# Nanobody mutations at a strand-rich site on CheW

This site poses a problem of mixed chemistry: its strands carry isoleucine and valine side chains among acidic and basic ones, so a binder has to cover nonpolar surface while accommodating the charges beside it. The target is the purine-binding chemotaxis protein CheW from an Alphaproteobacteria bacterium.

CheW sequence: MNSEIIAPQSATIGSDSVREHSKFLIFSVNYEEYGVDIMTVREIKGWGDTTRLPNSPAYVRGVMNLRGVIVPIFDLRARFTGILTETTPKHVMIVLMAGERMVSILADTVSDIITANREDMKCAPDTETTIEQRYITGLIAVDQRMVVVLDIEKLLGKPLTPKP

Starting nanobody: QVQLQESGGGLVQAGGSLRLSCAASGRVSSYLVMGWFRQAPGKEREFVTAISWEDGSTNYADSVKGRFTISRDNAKNTAYLQMNSLKPEDTAVYYCAGRLFSDSDEPQDYHYWGQGTQVTVSS

Predicted starting complex, target first:
Amino acid sequence: MNSEIIAPQSATIGSDSVREHSKFLIFSVNYEEYGVDIMTVREIKGWGDTTRLPNSPAYVRGVMNLRGVIVPIFDLRARFTGILTETTPKHVMIVLMAGERMVSILADTVSDIITANREDMKCAPDTETTIEQRYITGLIAVDQRMVVVLDIEKLLGKPLTPKP
Amino acid sequence: QVQLQESGGGLVQAGGSLRLSCAASGRVSSYLVMGWFRQAPGKEREFVTAISWEDGSTNYADSVKGRFTISRDNAKNTAYLQMNSLKPEDTAVYYCAGRLFSDSDEPQDYHYWGQGTQVTVSS
Repeated sequence: MNSEIIAPQSATIGSDSVREHSKFLIFSVNYEEYGVDIMTVREIKGWGDTTRLPNSPAYVRGVMNLRGVIVPIFDLRARFTGILTETTPKHVMIVLMAGERMVSILADTVSDIITANREDMKCAPDTETTIEQRYITGLIAVDQRMVVVLDIEKLLGKPLTPKP
Repeated sequence: QVQLQESGGGLVQAGGSLRLSCAASGRVSSYLVMGWFRQAPGKEREFVTAISWEDGSTNYADSVKGRFTISRDNAKNTAYLQMNSLKPEDTAVYYCAGRLFSDSDEPQDYHYWGQGTQVTVSS
């Protein structure tokens, strides 16, 4: 005598398949578009006063005080090219979680939030970017362009010097 | 990417009305929140109102509730600020602004800005 399993339910494994779509924040550095998973983003703030950290890599532009939390600011242009961003009030700081650490990235602007199917994400070609492939989660097609999705945690590497 | 252009400022008598427009061009996200800030001489830029492109929800500063109404026309990518019952203390440069993310309406949470339009309310 077989036990009849309840007929297929809409709330079973199929629900996980529907959740394969992810949202990405699209931003620009040096006229190139990049994406990060929106679930990691906490805030987007305009560039403002920051405090310089001594003995840090040049691409670490300083820290900001975000409601009592000290958040380091990484200049992505400098990280990618070695050339510091010439900042303006139009530049943005994207506050996000890189693993368990709250960090901020300095970008030229933000442009959109898009939805993409992770199953449609493409592997990065070896020769098309200045960024090492290990820092790229993949490429997503948006309209008639490709957007590079970054792995911010890998890109930023080890945590900065711990607070004493 | 998004460019904002204000229009509709000018001189008006106390108790009068003005309607400001802010046209968005370029790549306009469905997640855009578009709003208005104002800055009187010698004062800091302050939040006036905002509207969500996605669902039309609005937020108003207490000083303008009941007098100002924000609306949008998605077909024209334009937000409108209807200002009624104007007072001399409403005199300021009004800036259209936009953001894609955040629950806060502080100036530093906005990343697109127009050039500003003068509103002068005479007594």

All structures and binding effects here come from a computer model's assessment of the interface, not from measurement. Numbering runs sequentially along each chain, not by an antibody scheme. Target residues are labelled CheW, and all others belong to the nanobody. Each design is built on and compared with the current lead, initially the starting nanobody.

## p.Ser29Gly and p.Leu100Tyr

Ser29 in CDR1 hydrogen-bonds to CheW Asp112, and Leu100 in CDR3 lies against CheW Val110, Ser111 and Asp112. With glycine and tyrosine in their places, computed binding goes down sharply. No reliable pose emerges, so contacts cannot show which mutation is responsible.

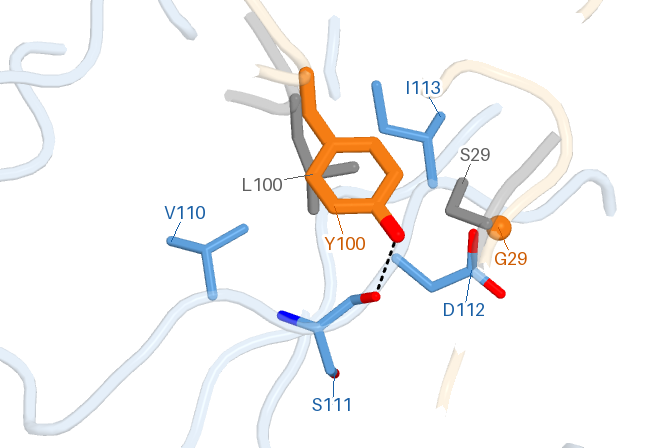
p.Leu100Tyr and p.Ser29Gly near CheW Val110 to Ile113, with old side chains gray, new ones orange and target residues blue. The close-ups each come from a single predicted structure, whose polar contacts are dashed; the text goes by what most predictions agree on, which may be fewer bonds.

## p.Tyr31Leu and p.Leu100Ile

Tyr31 in CDR1, which hydrogen-bonds to CheW Lys23 and touches CheW Ile113, becomes leucine, while Leu100 becomes its isomer. Computed binding goes down steeply, and the nanobody's placement is uncertain. Leucine cannot make the tyrosine's hydrogen bond, which may contribute.

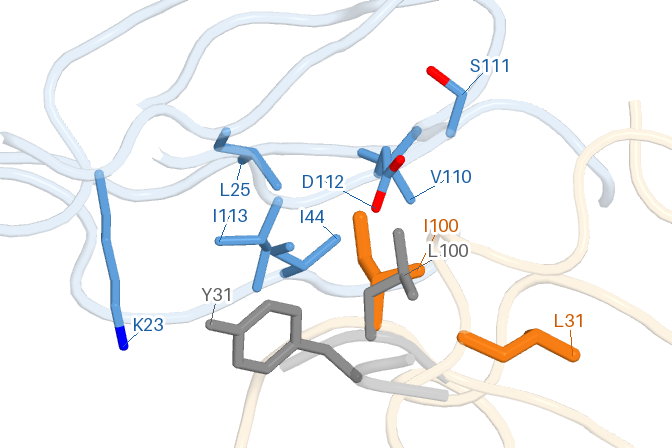
p.Leu100Ile and p.Tyr31Leu overlaid on the earlier pose, near CheW Lys23, Val110 and Ile113.

## p.Leu100Tyr and p.Phe101Asp

Tyrosine at 100 is now paired with aspartate in place of Phe101, whose ring covers CheW Ile38 and Val41 to Ile44. Computed binding goes far down, with no dependable pose. Putting a carboxylate against aliphatic side chains is a plausible cost.

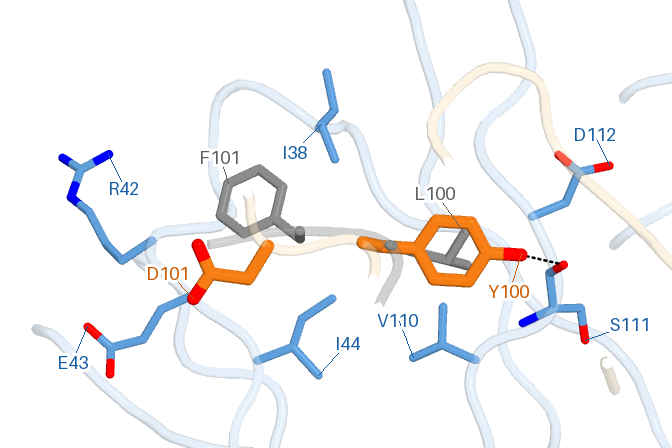
p.Leu100Tyr and p.Phe101Asp beside CheW Ile38, Ile44 and Val110.

## p.Leu100Arg and p.Tyr112Asp

Leu100 and Tyr112 of CDR3 both rest on CheW Val110, and the tyrosine also hydrogen-bonds to its backbone. When both become charged, computed binding goes down heavily. The model finds no convincing arrangement, perhaps because charges are costly to bury beside a valine.

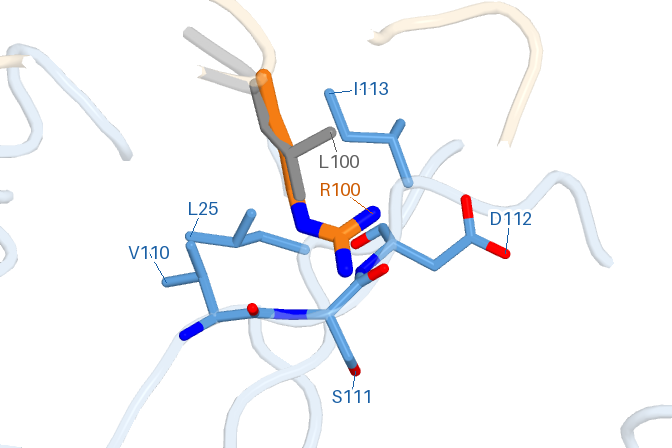
p.Leu100Arg superimposed on the earlier pose, near CheW Leu25 and Val110 to Ile113.

## p.Tyr31Glu, p.Leu100Phe and p.Asp103Asn

These mutations replace Tyr31 at CheW Lys23, Leu100 on the strand carrying CheW Val110, and Asp103, a CDR3 residue with no consistent partner. Computed binding goes up, and this design becomes the current lead.

In a shifted pose, Glu31 forms a salt bridge with CheW Lys23 and touches CheW Ile38 and Ile113. Phe100 reaches CheW Ile44, Val110, Asp112 and Ile113, while Asn103 remains unpartnered. Arg27 in CDR1 trades its salt bridge to CheW Glu33 for one to CheW Asp143. Charge pairing and broader nonpolar coverage probably help, though their shares cannot be separated.

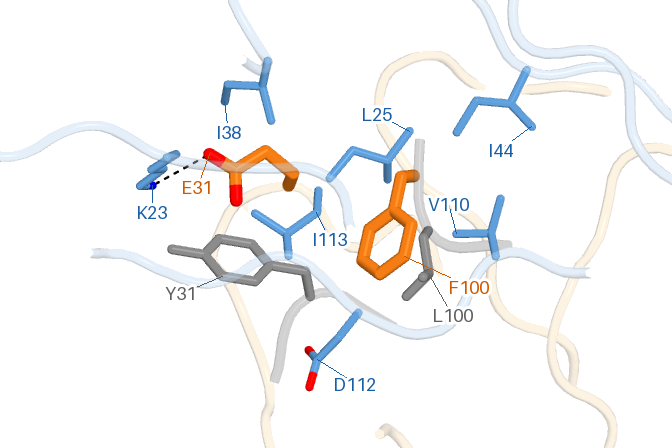
p.Leu100Phe and p.Tyr31Glu among CheW Lys23, Ile38, Ile44 and Ile113.

## p.Arg27Asn, p.Ser29Leu and p.Tyr112Asn

In the current lead, Arg27 pairs with CheW Asp112 and Asp143, Ser29 touches CheW Ile113, and Tyr112 hydrogen-bonds to the backbone of CheW Ser111. Replacing all three sends computed binding far down and leaves the pose unresolved. Removing the positive charge between two aspartates is one likely cost.

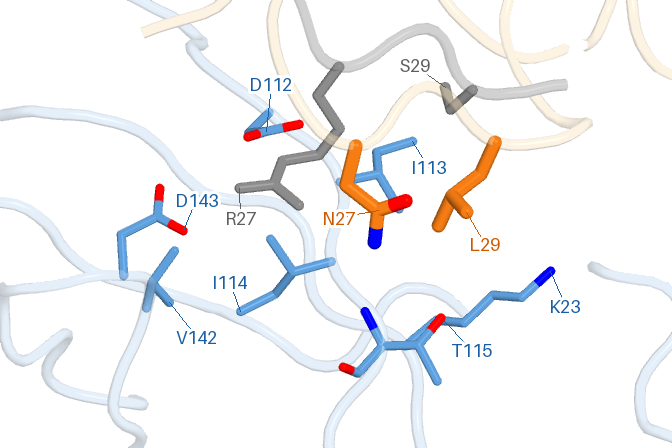
p.Arg27Asn and p.Ser29Leu near CheW Asp112, Ile113 and Asp143.

## p.Glu31Leu and p.Tyr112Asp

Leucine replaces the glutamate paired with CheW Lys23, and aspartate replaces the tyrosine bonded to CheW Ser111. Computed binding goes down by a wide margin. Without a trustworthy pose, the missing salt bridge and the missing ring both remain possible causes.

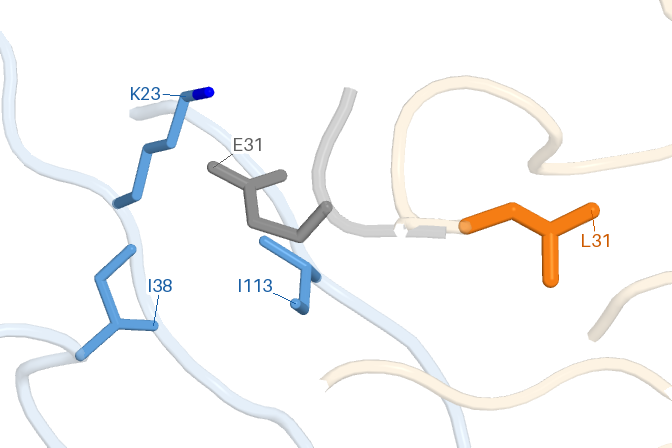
p.Glu31Leu overlaid on the earlier pose, with CheW Lys23, Ile38 and Ile113.

## p.Phe101Ile and p.Tyr112Phe

Phe101, in contact with CheW Ile38, Val41, Ile44 and Ile113, becomes isoleucine, and Tyr112, bonded to CheW Ser111, loses its hydroxyl. Computed binding goes up, so both mutations join the current lead.

The pose moves again. Ile101 nestles against CheW Pro8, Ile38, Val41 and Glu43 and makes a main-chain hydrogen bond with the backbone of CheW Ile44. Phe112 rests on CheW Val110. Elsewhere, some hydrogen bonds disappear and contacts form near the CheW N-terminus. The smaller residue at 101 may let the backbones pair, although the change at 112 could matter as much.

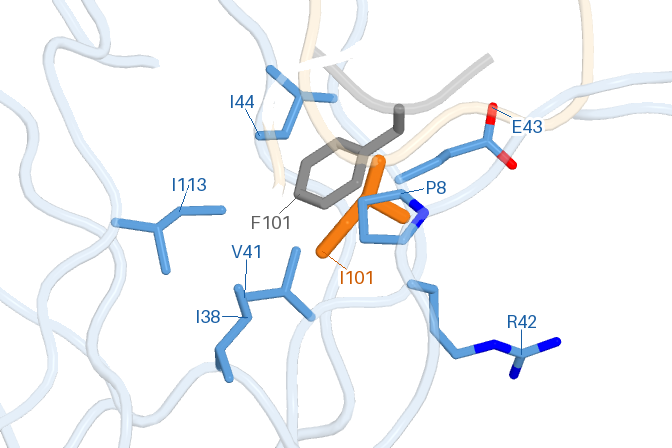
p.Phe101Ile among CheW Pro8, Ile38, Val41 and Ile44.

## p.Phe100Leu and p.Phe112Leu

Phe100 lies along CheW Ser111 to Ile113, and Phe112 covers CheW Val110. With leucine at both positions, computed binding goes down sharply and no clear pose remains. Hydrophobicity alone seems insufficient, and at least one position may need the breadth of a ring.

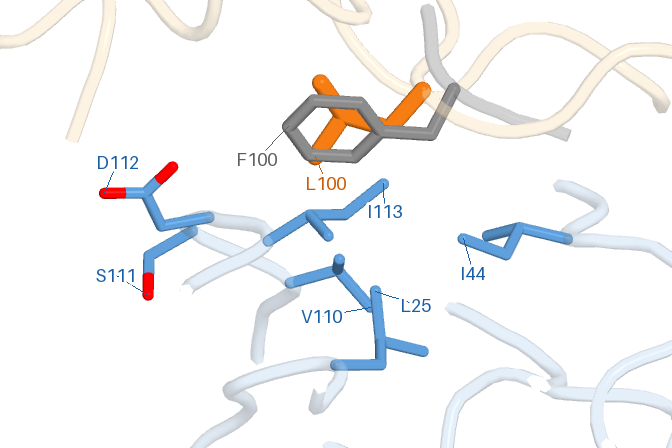
p.Phe100Leu beside CheW Leu25, Ile44 and Val110 to Ile113.

## p.Ser30Lys and p.Trp53Leu

Neither Ser30 in CDR1 nor Trp53 in CDR2 keeps a regular contact with CheW. On changing them to lysine and leucine, computed binding goes up, making this the current lead.

Leu53 has no lasting partner, and Lys30 sits near the like charge of CheW Lys23, so their own contacts do not explain the gain. Glu54 acquires a salt bridge to CheW Lys23, which suggests an indirect effect, while Asn59 loses touch with CheW Glu4 and Ile6.

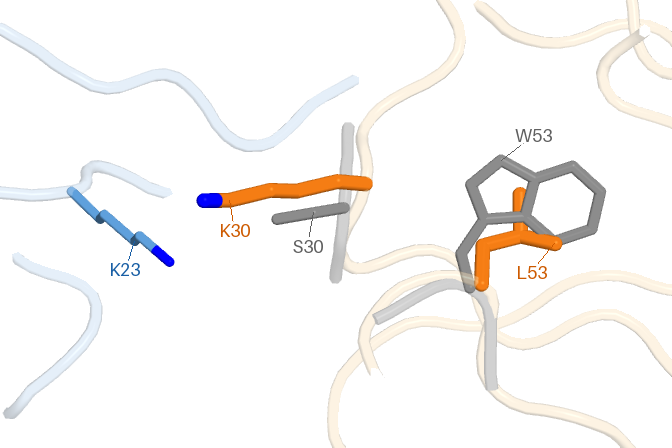
p.Ser30Lys and p.Trp53Leu with CheW Lys23.

## p.Arg27Tyr, p.Glu31Asp and p.Phe100Leu

Arg27 bridges to CheW Asp112 and Asp143, Glu31 pairs with CheW Lys23, and Phe100 spans CheW Val110 to Ile113. The triple mutation takes computed binding far down, with no credible placement. A lost charge, a shorter acid and a smaller nonpolar face could each contribute.

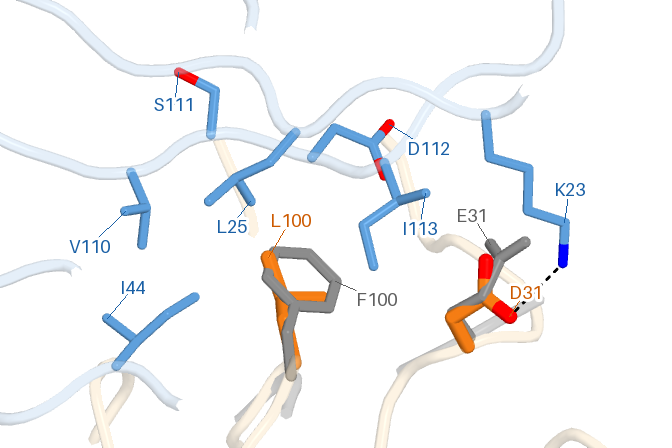
p.Phe100Leu and p.Glu31Asp near CheW Lys23, Val110 and Ile113.

## p.Glu31Asn and p.Asn103Arg

Glu31 engages CheW Lys23 and Ile113, while Asn103 now hydrogen-bonds to CheW Glu43 and leans on CheW Arg67. With asparagine and arginine substituted, computed binding goes down. Asn31 still touches CheW Ile113 but has no salt bridge, and Arg103 brings positive charge against CheW Arg67. Both changes plausibly worsen the electrostatic match.

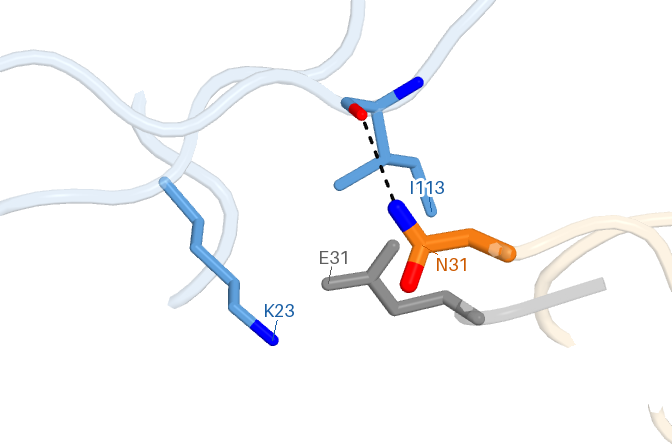
p.Glu31Asn beside CheW Lys23 and Ile113.

## p.Phe100Trp and p.Ile101Lys

Tryptophan replaces the ring over CheW Val110 to Ile113, and lysine replaces the isoleucine against CheW Ile38, Val41 and Glu43. Here computed binding goes down.

In an altered pose, Trp100 additionally reaches CheW Leu25 and Ile44, and Lys101 hydrogen-bonds to the backbones of CheW Ile38 and Val41. However, Glu54 loses its salt bridge and Ser29 its hydrogen bond to the CheW Ile113 backbone. Those losses, or the cost of stripping water from lysine, may outweigh the added contacts.

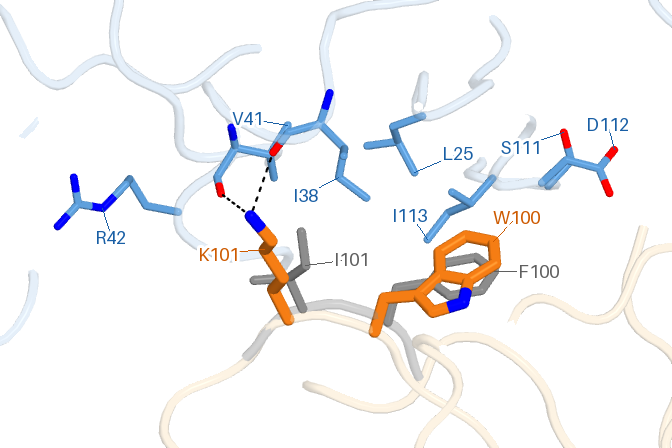
p.Phe100Trp and p.Ile101Lys among CheW Leu25, Ile38, Val41 and Ile113.

## p.Glu31Asn, p.Phe100Leu and p.Asn103Asp

This design neutralizes Glu31 at CheW Lys23, shrinks Phe100 over CheW Val110 to Ile113, and makes Asn103 acidic beside CheW Glu43. Computed binding goes down steeply, and the pose is undetermined. Repulsion between acids may add to the loss of the salt bridge and ring.

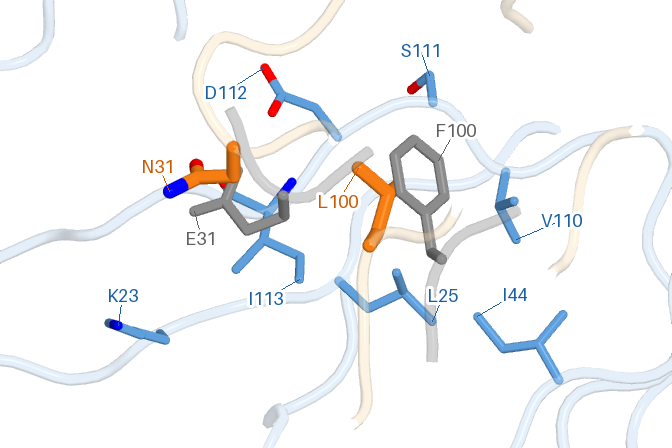
p.Phe100Leu and p.Glu31Asn near CheW Lys23, Ile44 and Ile113.

## p.Ile101Phe and p.Phe112Leu

Ile101, whose backbone pairs with CheW Ile44, returns to phenylalanine, and Phe112 on CheW Val110 becomes leucine. Computed binding goes down greatly.

The nanobody shifts. Phe101 contacts CheW Ile38, Val41, Ile44 and Ile113 without the backbone bond, and Leu112 only grazes CheW Val110. Ser29, Glu54 and Asn103 also lose polar contacts. Since earlier leads accommodate Phe101, poor coverage by Leu112 may account for part of the drop.

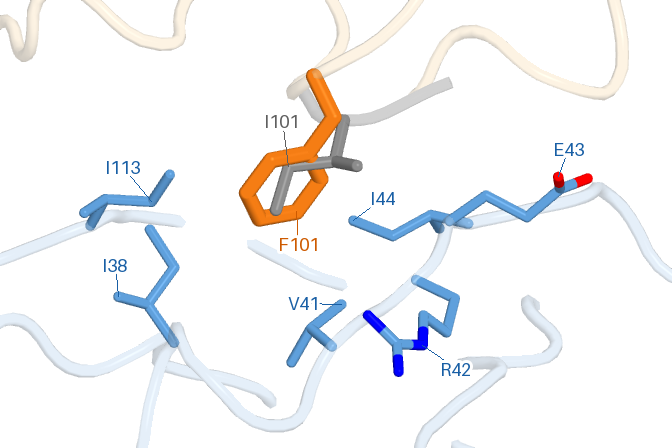
p.Ile101Phe beside CheW Ile38, Val41, Ile44 and Ile113.

## The resulting nanobody

The best design overall carries p.Ser30Lys, p.Tyr31Glu, p.Trp53Leu, p.Leu100Phe, p.Phe101Ile, p.Asp103Asn and p.Tyr112Phe. Its computed binding is far above that of the starting nanobody, and its interface is predicted with confidence.

Final sequence: QVQLQESGGGLVQAGGSLRLSCAASGRVSKELVMGWFRQAPGKEREFVTAISLEDGSTNYADSVKGRFTISRDNAKNTAYLQMNSLKPEDTAVYYCAGRFISNSDEPQDYHFWGQGTQVTVSS

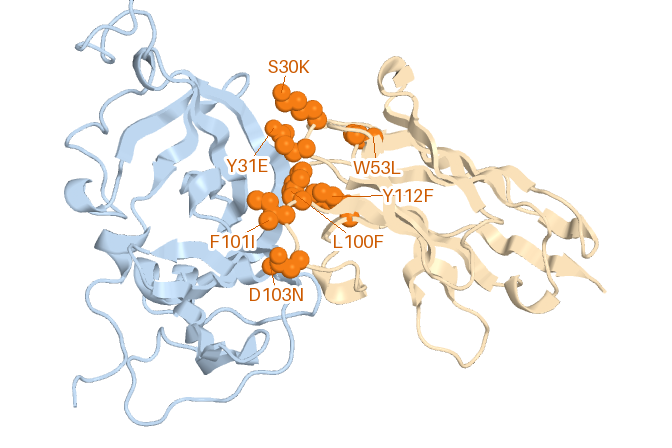
The whole complex, with CheW pale blue, the nanobody pale orange and side chains that differ from the start as orange spheres.

## What the predictions favor

The predictions favor a nonpolar CDR3 core: phenylalanine at 100 across CheW Val110 to Ile113, isoleucine at 101 against CheW Ile38 and Val41, and an aromatic ring at 112 on CheW Val110. The backbones of Ile101 and Gln108 pair with CheW Ile44 and Gly46, respectively.

Around that core, they favor complementary polar groups: arginine at 27 for CheW Asp112 and Asp143, glutamates at 31 and 54 for CheW Lys23, and neutral asparagine at 103 between CheW Glu43 and Arg67.

Computed binding goes down in designs that put charge at 100, 101 or 112, exchange the rings at 100 or 112 for leucine, or give up Arg27 or Glu31. Every design changes several residues at once, so these preferences are inferred from combinations.